The target is a transposon-transfer assisting family protein from Anaerotruncus rubiinfantis.

Target sequence: MNPFTTEEMALLCLYDTSSRANLLNDLYTVRPYIDDPEMLVLSKSAASKLIHMSKEDFDRIVFKSPLPQESGADGC

Starting nanobody, numbered sequentially along its chain: EVQLVESGGGLVQAGGSLRLSCVASGIIISEHDLAWYRQPPGNERDWVATIHDGVPYYADSVKGRFTVSRDNAKNTLYLQMNSLEPEDTATYYCWDFDEKIWGQGTLVTVSS

Predicted complex (target, then binder):
């Protein structure tokens, strides 16, 4: 099933979720610039889950923003 | 107190190889998540490779050509760069995710 919390899913949906590699690339590219400690904890947690999961498990995840929205950066 | 010092950069011909070193002090490298980033001239700093719990992972642009590794006895993170292309020209930085500190960078120039 989905190993990510609601907050982690919201974070991941800001990025390219088309593959594990692309998502990790986006997460690691932005991580040094995250100033918010709570966002940094979410980013570290999500990246750790991604780096430890198989490609098959990743491909089974449905990335869906938990927030309804008409505008904004919805990468899902 | 915590310091990362990169070295090994220089000028190399396309198709060539170079090995970068990042010597750490003030930390035990095996206990930290570390990464290499690079900043091409006039561009943003991009992720290159990470070693996390001993597992290496790479950006797609370098996969198969670059290898990240570490030597715990020397407290050093390495980046072996093979089959270099002009697009690999950048200043390469070592980053510690736990300490949130950059090294000073080492310039790699790949000429055609």
């Amino acid at each position: 099933m989905n190993p990510f919390t609601t907050e982690e899913m919201a974070l991941l949906c800001l990025y390219d979720t088309s593959s594990r590699a692309n998502l990790l690339n986006d997460l690691y590219t932005v991580r040094p610039y995250i100033d918010d400690p709570e966002m940094l904890v979410l980013s570290k947690s999500a990246a750790s889950k991604l780096i430890h999961m198989s490609k098959e498990d990743f491909d089974r995840i449905v990335f869906k923003s938990p927030l309804p929205q008409e505008s904004g950066a919805d990468g899902c | 107190e915590v310091q990362l010092v990169e070295s090994g950069g220089g000028l190399v011909q396309a198709g060539g190889s170079l090995r970068l070193s990042c010597v750490a002090s003030g930390i035990i490298i095996s206990e930290h998540d570390l990464a290499w980033y690079r900043q091409p001239p006039g561009n943003e700093r991009d992720w290159v490779a990470t070693i996390h719990d001993g597992v290496p992972y790479y950006a797609d642009s370098v996969k198969g050509r670059f290898t990240v590794s570490r030597d715990n006895a020397k407290n050093t993170l390495y980046l072996q760069m093979n089959s270099l292309e002009p697009e690999d020209t950048a200043t390469y930085y070592c980053w510690d995710f736990d300490e949130k500190i950059w090294g000073q960078g080492t310039l790699v120039t790949v000429s055609s």

Every structure and binding effect here is a computer prediction, not a measurement.

The first candidate swaps the binder's Thr50 to Met in CDR2 and Lys100 to Trp in CDR3. The starting design has no dependable placement on the target, so neither old residue has assignable contacts. The candidate is inferior by the score, and the start remains the parent sequence. The variant cannot be placed either, leaving the drop unexplained.

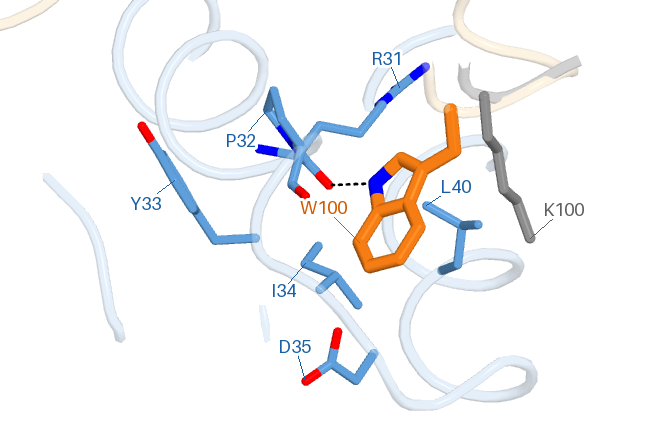
Lys100 to Trp with target Arg31 through Asp35 and Leu40; the old side chain is gray, the new one orange and the target's residues blue. The close-ups each come from a single predicted structure, whose polar contacts are dashed; some don't hold up in repeat predictions, and the text doesn't count them.

Next come Asp53 to Glu in CDR2, and Phe97 to Gly and Lys100 to Tyr in CDR3, all without known partners. Predicted binding is about the same, and the swaps are set aside. Removing one ring from CDR3 and adding another brings no clear binding mode.

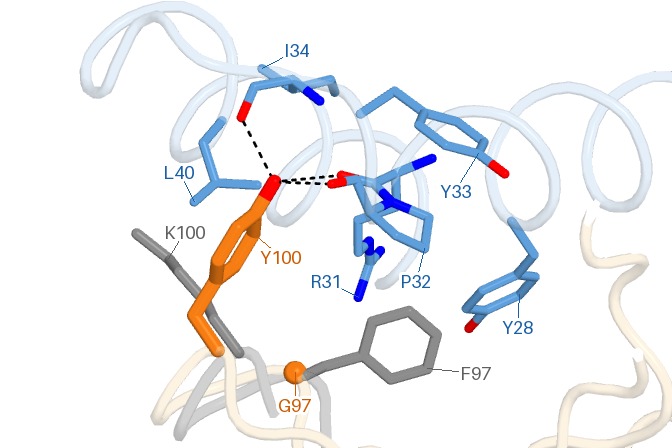
Lys100 to Tyr and Phe97 to Gly, with target Tyr28, Arg31, Pro32 and Ile34.

Leu34 to Ile in CDR1 is paired with Tyr57 to Phe in CDR2, again with no established contacts. This candidate is roughly level with the parent sequence by the score and is not kept. These conservative changes leave the placement unresolved.

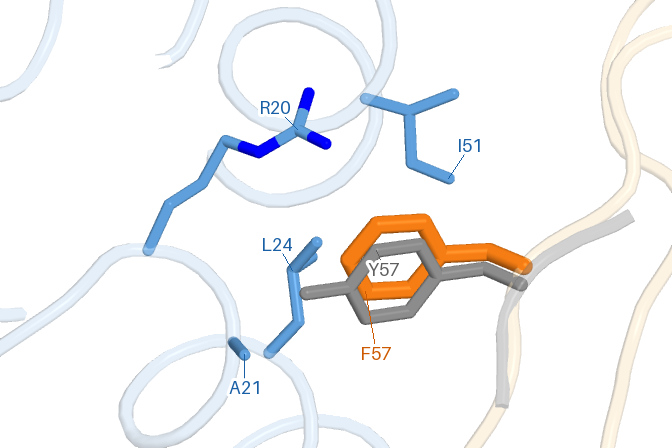
Tyr57 to Phe, with target Arg20, Ala21, Leu24 and Ile51.

Tyr57 to Phe returns with His52 to Glu, both in CDR2 and neither with a defined partner. The candidate is far more likely to bind, by the model, and becomes the parent sequence. A defined complex appears: Glu52 hydrogen-bonds to target Tyr28 and forms a salt bridge with target Arg31, while Phe57 rests against target Ile51. Since Phe57 brought no gain alongside the Leu34 swap, the acid probably matters more, complementing a hydroxyl and a positive charge on the target helix. The two swaps may also cooperate.

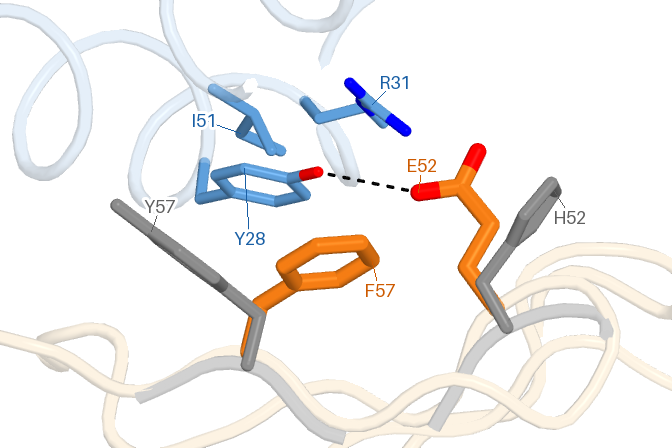
His52 to Glu and Tyr57 to Phe in superposed binders, with target Tyr28, Arg31 and Ile51.

The following candidate changes Asp53 to Glu and Lys100 to Arg. Asp53 has no persistent contact, and Lys100 only grazes target Ile34 and Leu40. It is predicted to bind worse and is dropped. Glu53 finds no steady partner, while Arg100 hydrogen-bonds to the backbone of target Pro32 and Ile34. Those contacts do not explain the decline.

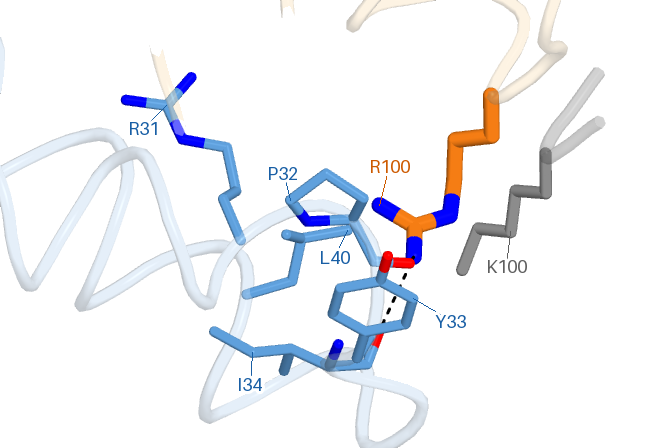
Lys100 to Arg, with target Arg31, Pro32, Ile34 and Leu40.

Thr50 to Trp and Phe97 to Tyr alter residues lying against target Tyr28 and Arg31, respectively. The result is far inferior by the score, so the parent sequence stands. The binder no longer has a reliable placement. An indole may be too large for the space threonine fills, though the tyrosine could share the blame.

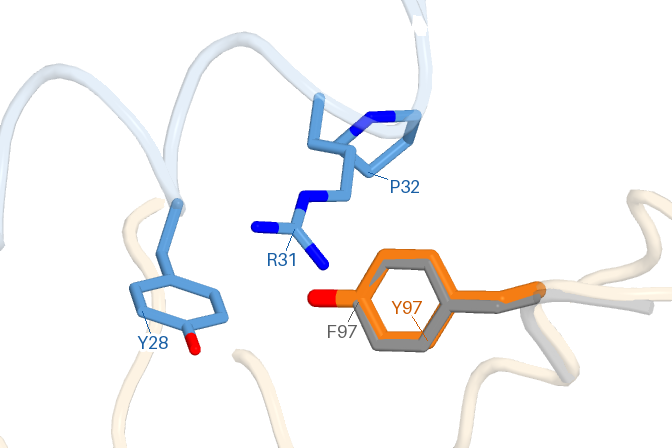
Phe97 to Tyr in superposed binders, with target Tyr28, Arg31 and Pro32.

In CDR2, Phe57 to Asn replaces the ring on target Ile51, and Ala59 to Gln extends a residue that just reaches target Asn25. The model finds this candidate less likely to bind, and it is discarded. Asn57 still meets Ile51, Gln59 hydrogen-bonds to Asn25, binder Asp46 gains a hydrogen bond to target Thr29, and Glu52 settles against target Tyr28. Putting a polar amide against hydrophobic isoleucine may cost more than these additions return.

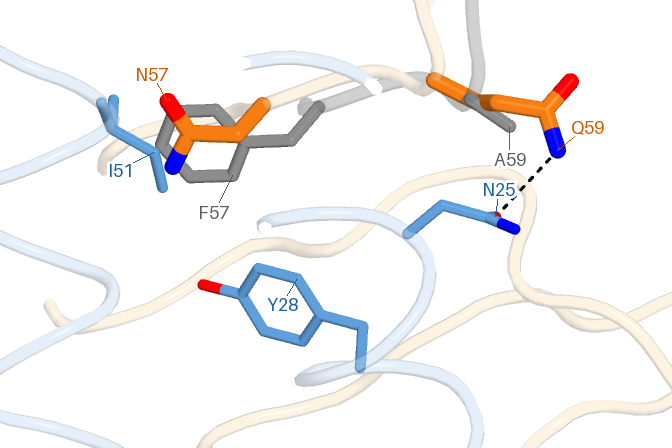
Phe57 to Asn and Ala59 to Gln, with target Asn25, Tyr28 and Ile51.

Glu52 to Thr, Phe57 to Leu and Phe97 to Tyr are tried together. The glutamate bonds with target Tyr28 and Arg31, and the rings touch target Ile51 and Arg31, respectively. Predicted binding is far worse, and nothing is retained. Leu57 contacts Tyr28 and Ile51 and Tyr97 stays on Arg31, but Thr52 has no lasting partner. Losing the acid's polar interactions is the likeliest cause.

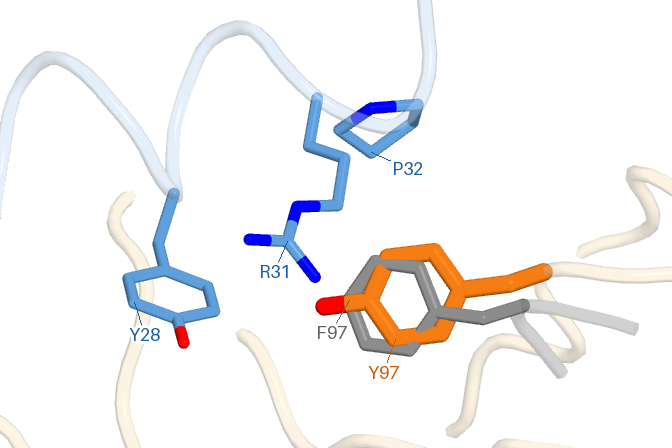
Phe97 to Tyr, with target Tyr28, Arg31 and Pro32.

Another candidate takes Thr50 to Ile, beside target Tyr28, and Phe57 to Leu, beside target Ile51. It is far less likely to bind, by the model, and is dropped. No trustworthy complex emerges. Leu57 was compatible with a defined complex in the previous candidate, so suspicion falls on the extra bulk at position 50.

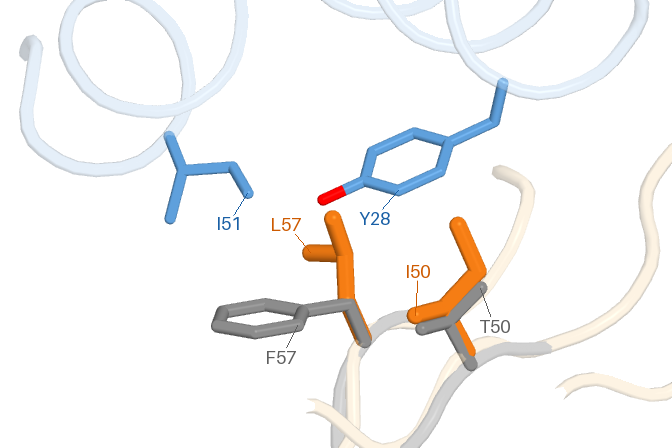
Phe57 to Leu and Thr50 to Ile in superposed binders, with target Tyr28 and Ile51.

Thr50 to Ser removes a methyl group from the residue on target Tyr28, while Ala59 to Val enlarges the one skimming target Asn25. The pair is inferior by the score and is not adopted. Ser50 keeps its contact, Val59 packs against Asn25, Glu52 leans on Tyr28, and Phe57 reaches target Leu24. The added packing offers no explanation for the loss.

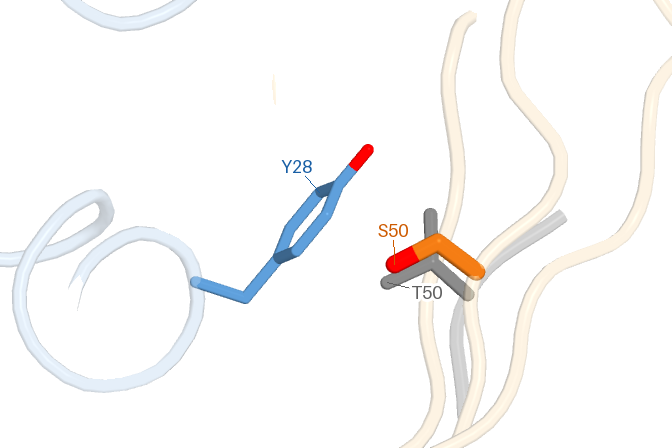
Thr50 to Ser, with target Tyr28.

The swaps Thr50 to Val, Phe57 to Tyr and Phe97 to Tyr involve contacts with target Tyr28, Ile51 and Arg31, in that order. This candidate is predicted to bind far worse, leaving the parent sequence in place. Each new residue keeps the same partner, but the binder shifts, and its Lys63 is no longer near the like charge of target Arg20. That relief should help, so the cost may lie in removing one hydroxyl and adding others at packed surfaces.

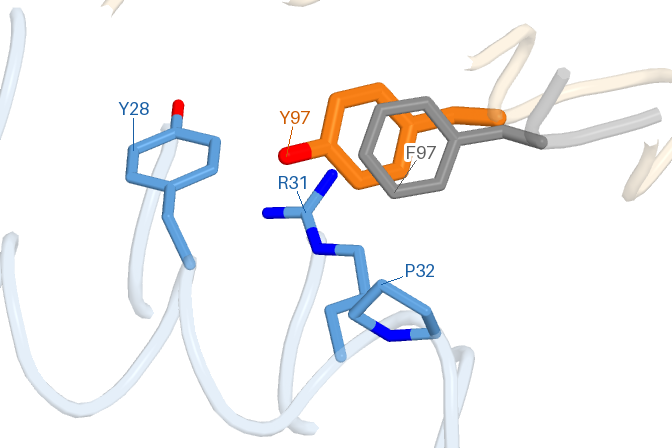
Phe97 to Tyr, shown with target Tyr28, Arg31 and Pro32.

Phe57 to Pro and Phe97 to Leu replace the rings touching target Ile51 and Arg31. Binding is less likely, by the model, and neither is kept. Pro57 contacts target Tyr28 and Ile51, and Leu97 contacts target Arg31, Leu40 and Lys44. Elsewhere in the binder, Asp33 forms a salt bridge with Lys44, Trp95 meets Arg31, and Lys100 bonds to the target backbone at Ile34. Backbone strain from proline or the loss of an aromatic face at 97 could outweigh these gains.

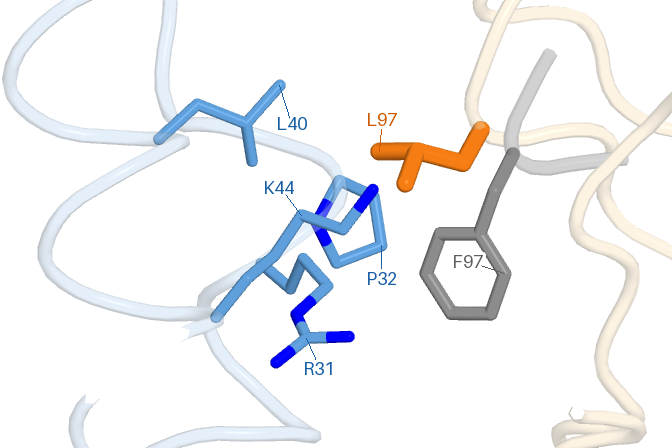
Phe97 to Leu, with target Arg31, Pro32, Leu40 and Lys44.

Glu52 to Ala changes the partner of target Tyr28 and Arg31, and Phe97 to Tyr changes the ring on Arg31. The candidate is far inferior by the score and is set aside. Ala52 only brushes target Tyr28 and Ile51, and Tyr97 moves onto Tyr28 as the binder shifts. Binder Asp53 and Phe57 pick up target His52 and Leu24, but framework Tyr37 loses its packing against target Tyr28 and Pro32, and binder Trp47 loses its backbone hydrogen bond to target Thr29. This suggests that the acid helps hold the binder's orientation.

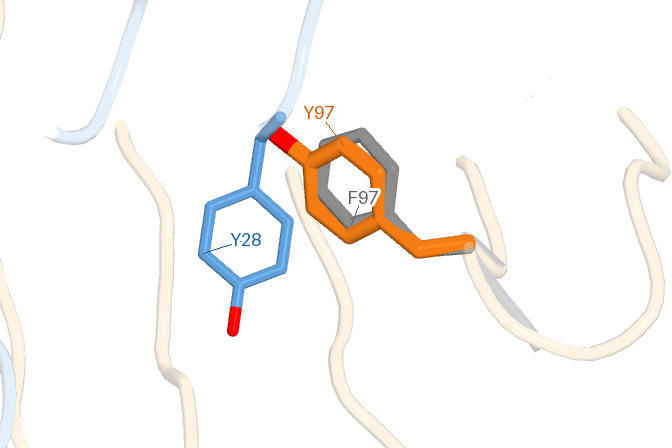
Phe97 to Tyr in superposed binders, with target Tyr28.

Glu52 to Tyr comes next, with Phe57 to Gln. The old residues engage target Tyr28, Arg31 and Ile51. Predicted binding is far worse, and the parent sequence is unchanged. The model cannot settle on a complex, plausibly because the negative charge and the neighboring hydrophobic contact disappear together.

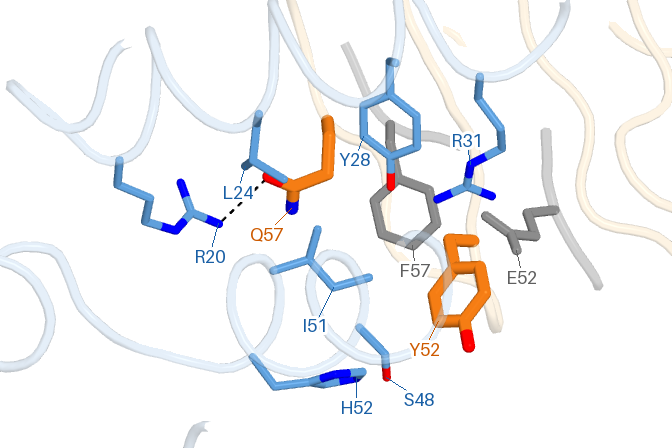
Glu52 to Tyr and Phe57 to Gln, with target Leu24, Tyr28, Arg31 and Ile51.

Thr50 to Met and Phe97 to Trp enlarge the side chains on target Tyr28 and Arg31. The model rates this candidate far less likely to bind, and it is discarded. Its placement is uncertain, as with Trp50 and Ile50. That pattern points to crowding at position 50 and says little about Trp97 itself.

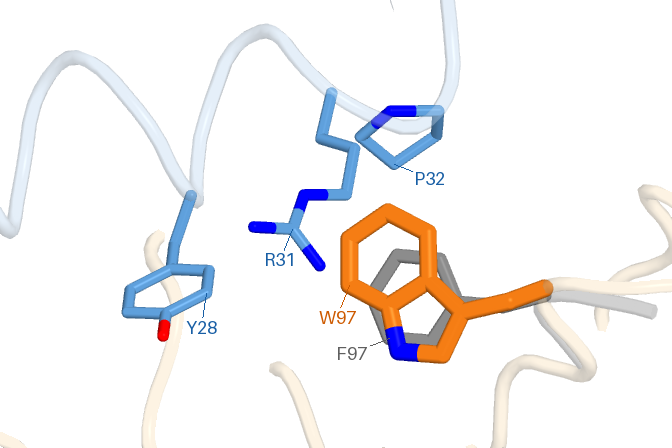
Phe97 to Trp, with target Tyr28, Arg31 and Pro32.

Thr50 to Asp, at the contact with target Tyr28, accompanies Phe57 to Tyr, at the contact with target Ile51. The combination is far inferior by the score and is dropped. Both contacts persist. Partly burying a charge at 50 may be costly, although the hydroxyl at 57 could also contribute.

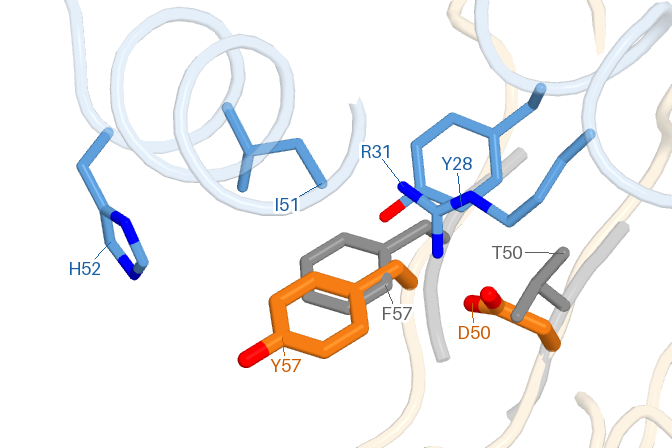
Phe57 to Tyr and Thr50 to Asp, with target Tyr28, Arg31, Ile51 and His52.

The next candidate combines Glu52 to Asp, Phe57 to Val and, in CDR3, Trp95 to Phe. Glu52 bonds with target Tyr28 and Arg31, Phe57 touches target Ile51, and Trp95 lies on target Pro32. It is predicted to bind better and becomes the parent sequence. Asp52 preserves the hydrogen bond and salt bridge and also meets Ile51, Val57 spans Tyr28 and Ile51, and Phe95 stays on Pro32. Binder Val55 now reaches Ile51, and Lys100 bonds to the backbone of target Ile34. The bond from Trp47 to target Thr29 is lost, as is binder Asp60's contact with target Ala21. Smaller side chains of similar chemistry may allow a closer fit, but no single swap can be credited.

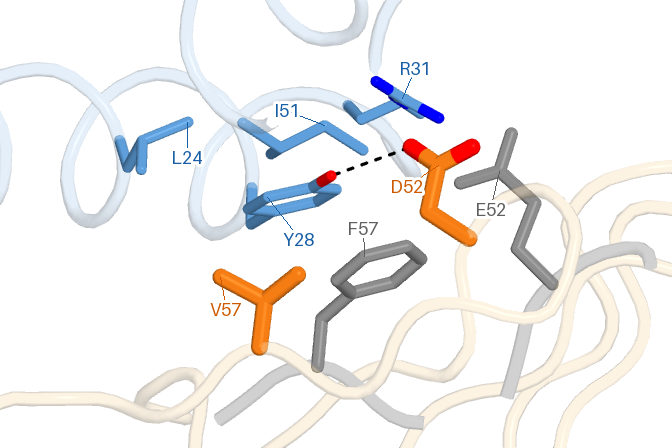
Glu52 to Asp and Phe57 to Val, with target Leu24, Tyr28, Arg31 and Ile51.

On this background, CDR3 receives Phe97 to Trp and Lys100 to Arg. Phe97 sits against target Arg31 and Pro32, and Lys100 bonds to the target backbone at Ile34. The candidate is superior by the score, and both swaps join the parent sequence. Trp97 covers target Tyr28 and Arg31, while Arg100 rests on Pro32 and hydrogen-bonds to the backbone of Arg31, Pro32 and Ile34. Trp47 regains its bond to target Thr29, though Asp52 loses its salt bridge. Arginine's branched end suits a cluster of backbone carbonyls, and the indole offers a broad packing face. Each swap appeared earlier in an inferior candidate, so their value probably depends on the accompanying residues.

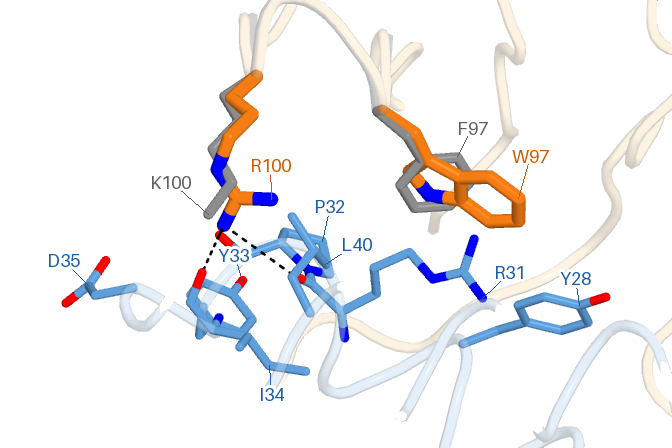
Lys100 to Arg and Phe97 to Trp, with target Tyr28, Arg31, Pro32 and Ile34.

Asp52 to Leu is paired with Ala59 to Ile. Asp52 hydrogen-bonds to target Tyr28 and touches target Ile51, while Ala59 lightly meets target Asn25. The candidate is far less likely to bind, by the model, and is not kept. Leu52 contacts Tyr28 and Ile51 without the hydrogen bond, and Ile59 still only skims Asn25. Val55 loses its packing with Ile51, and Val57 with Tyr28. Hydrophobic contact at 52 seems a poor substitute for the acid.

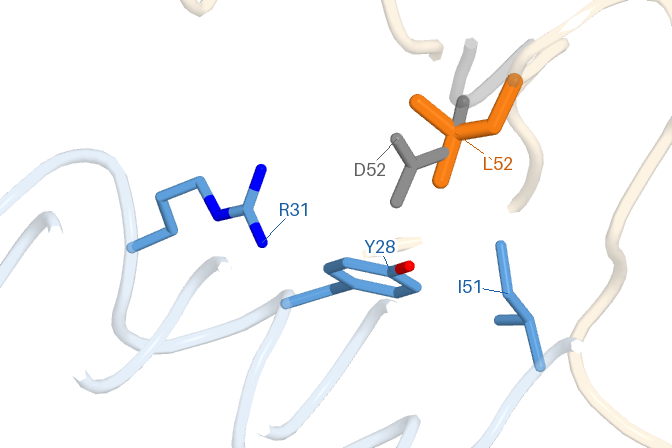
Asp52 to Leu, with target Tyr28, Arg31 and Ile51.

The best design overall carries His52 to Asp, Tyr57 to Val, Trp95 to Phe, Phe97 to Trp and Lys100 to Arg. It is predicted to bind far better than the start, with a confidently modelled interface.

Final sequence: EVQLVESGGGLVQAGGSLRLSCVASGIIISEHDLAWYRQPPGNERDWVATIDDGVPVYADSVKGRFTVSRDNAKNTLYLQMNSLEPEDTATYYCFDWDERIWGQGTLVTVSS

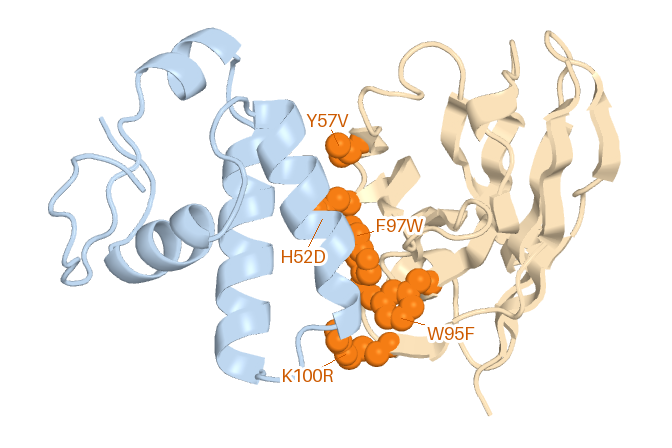
The whole final complex, with the target pale blue, the binder pale orange and side chains that differ from the start as orange spheres.

The predictions favor a binder that gathers around target Tyr28, Arg31, Pro32 and Ile51. In CDR2, they favor an acid at 52 that hydrogen-bonds to Tyr28, even without a salt bridge, along with threonine at 50 against Tyr28 and compact hydrophobic residues at 55 and 57 against Ile51. In CDR3, the preferred combination is Phe95 on Pro32, Trp97 across Tyr28 and Arg31, and Arg100 donating hydrogen bonds to the target backbone. Unvaried framework aromatics complete the interface: Tyr37 on target Tyr28, Thr29 and Pro32, Trp47 on target Asn25, Tyr28 and Thr29, and Trp102 on Pro32.

The predictions disfavor candidates with a neutral residue at 52, a replacement for Thr50, a polar residue or proline at 57, a larger residue at 59, or tyrosine at 97. Because the swaps always came in groups, these preferences are inferences, and added contacts alone do not ensure better predicted binding.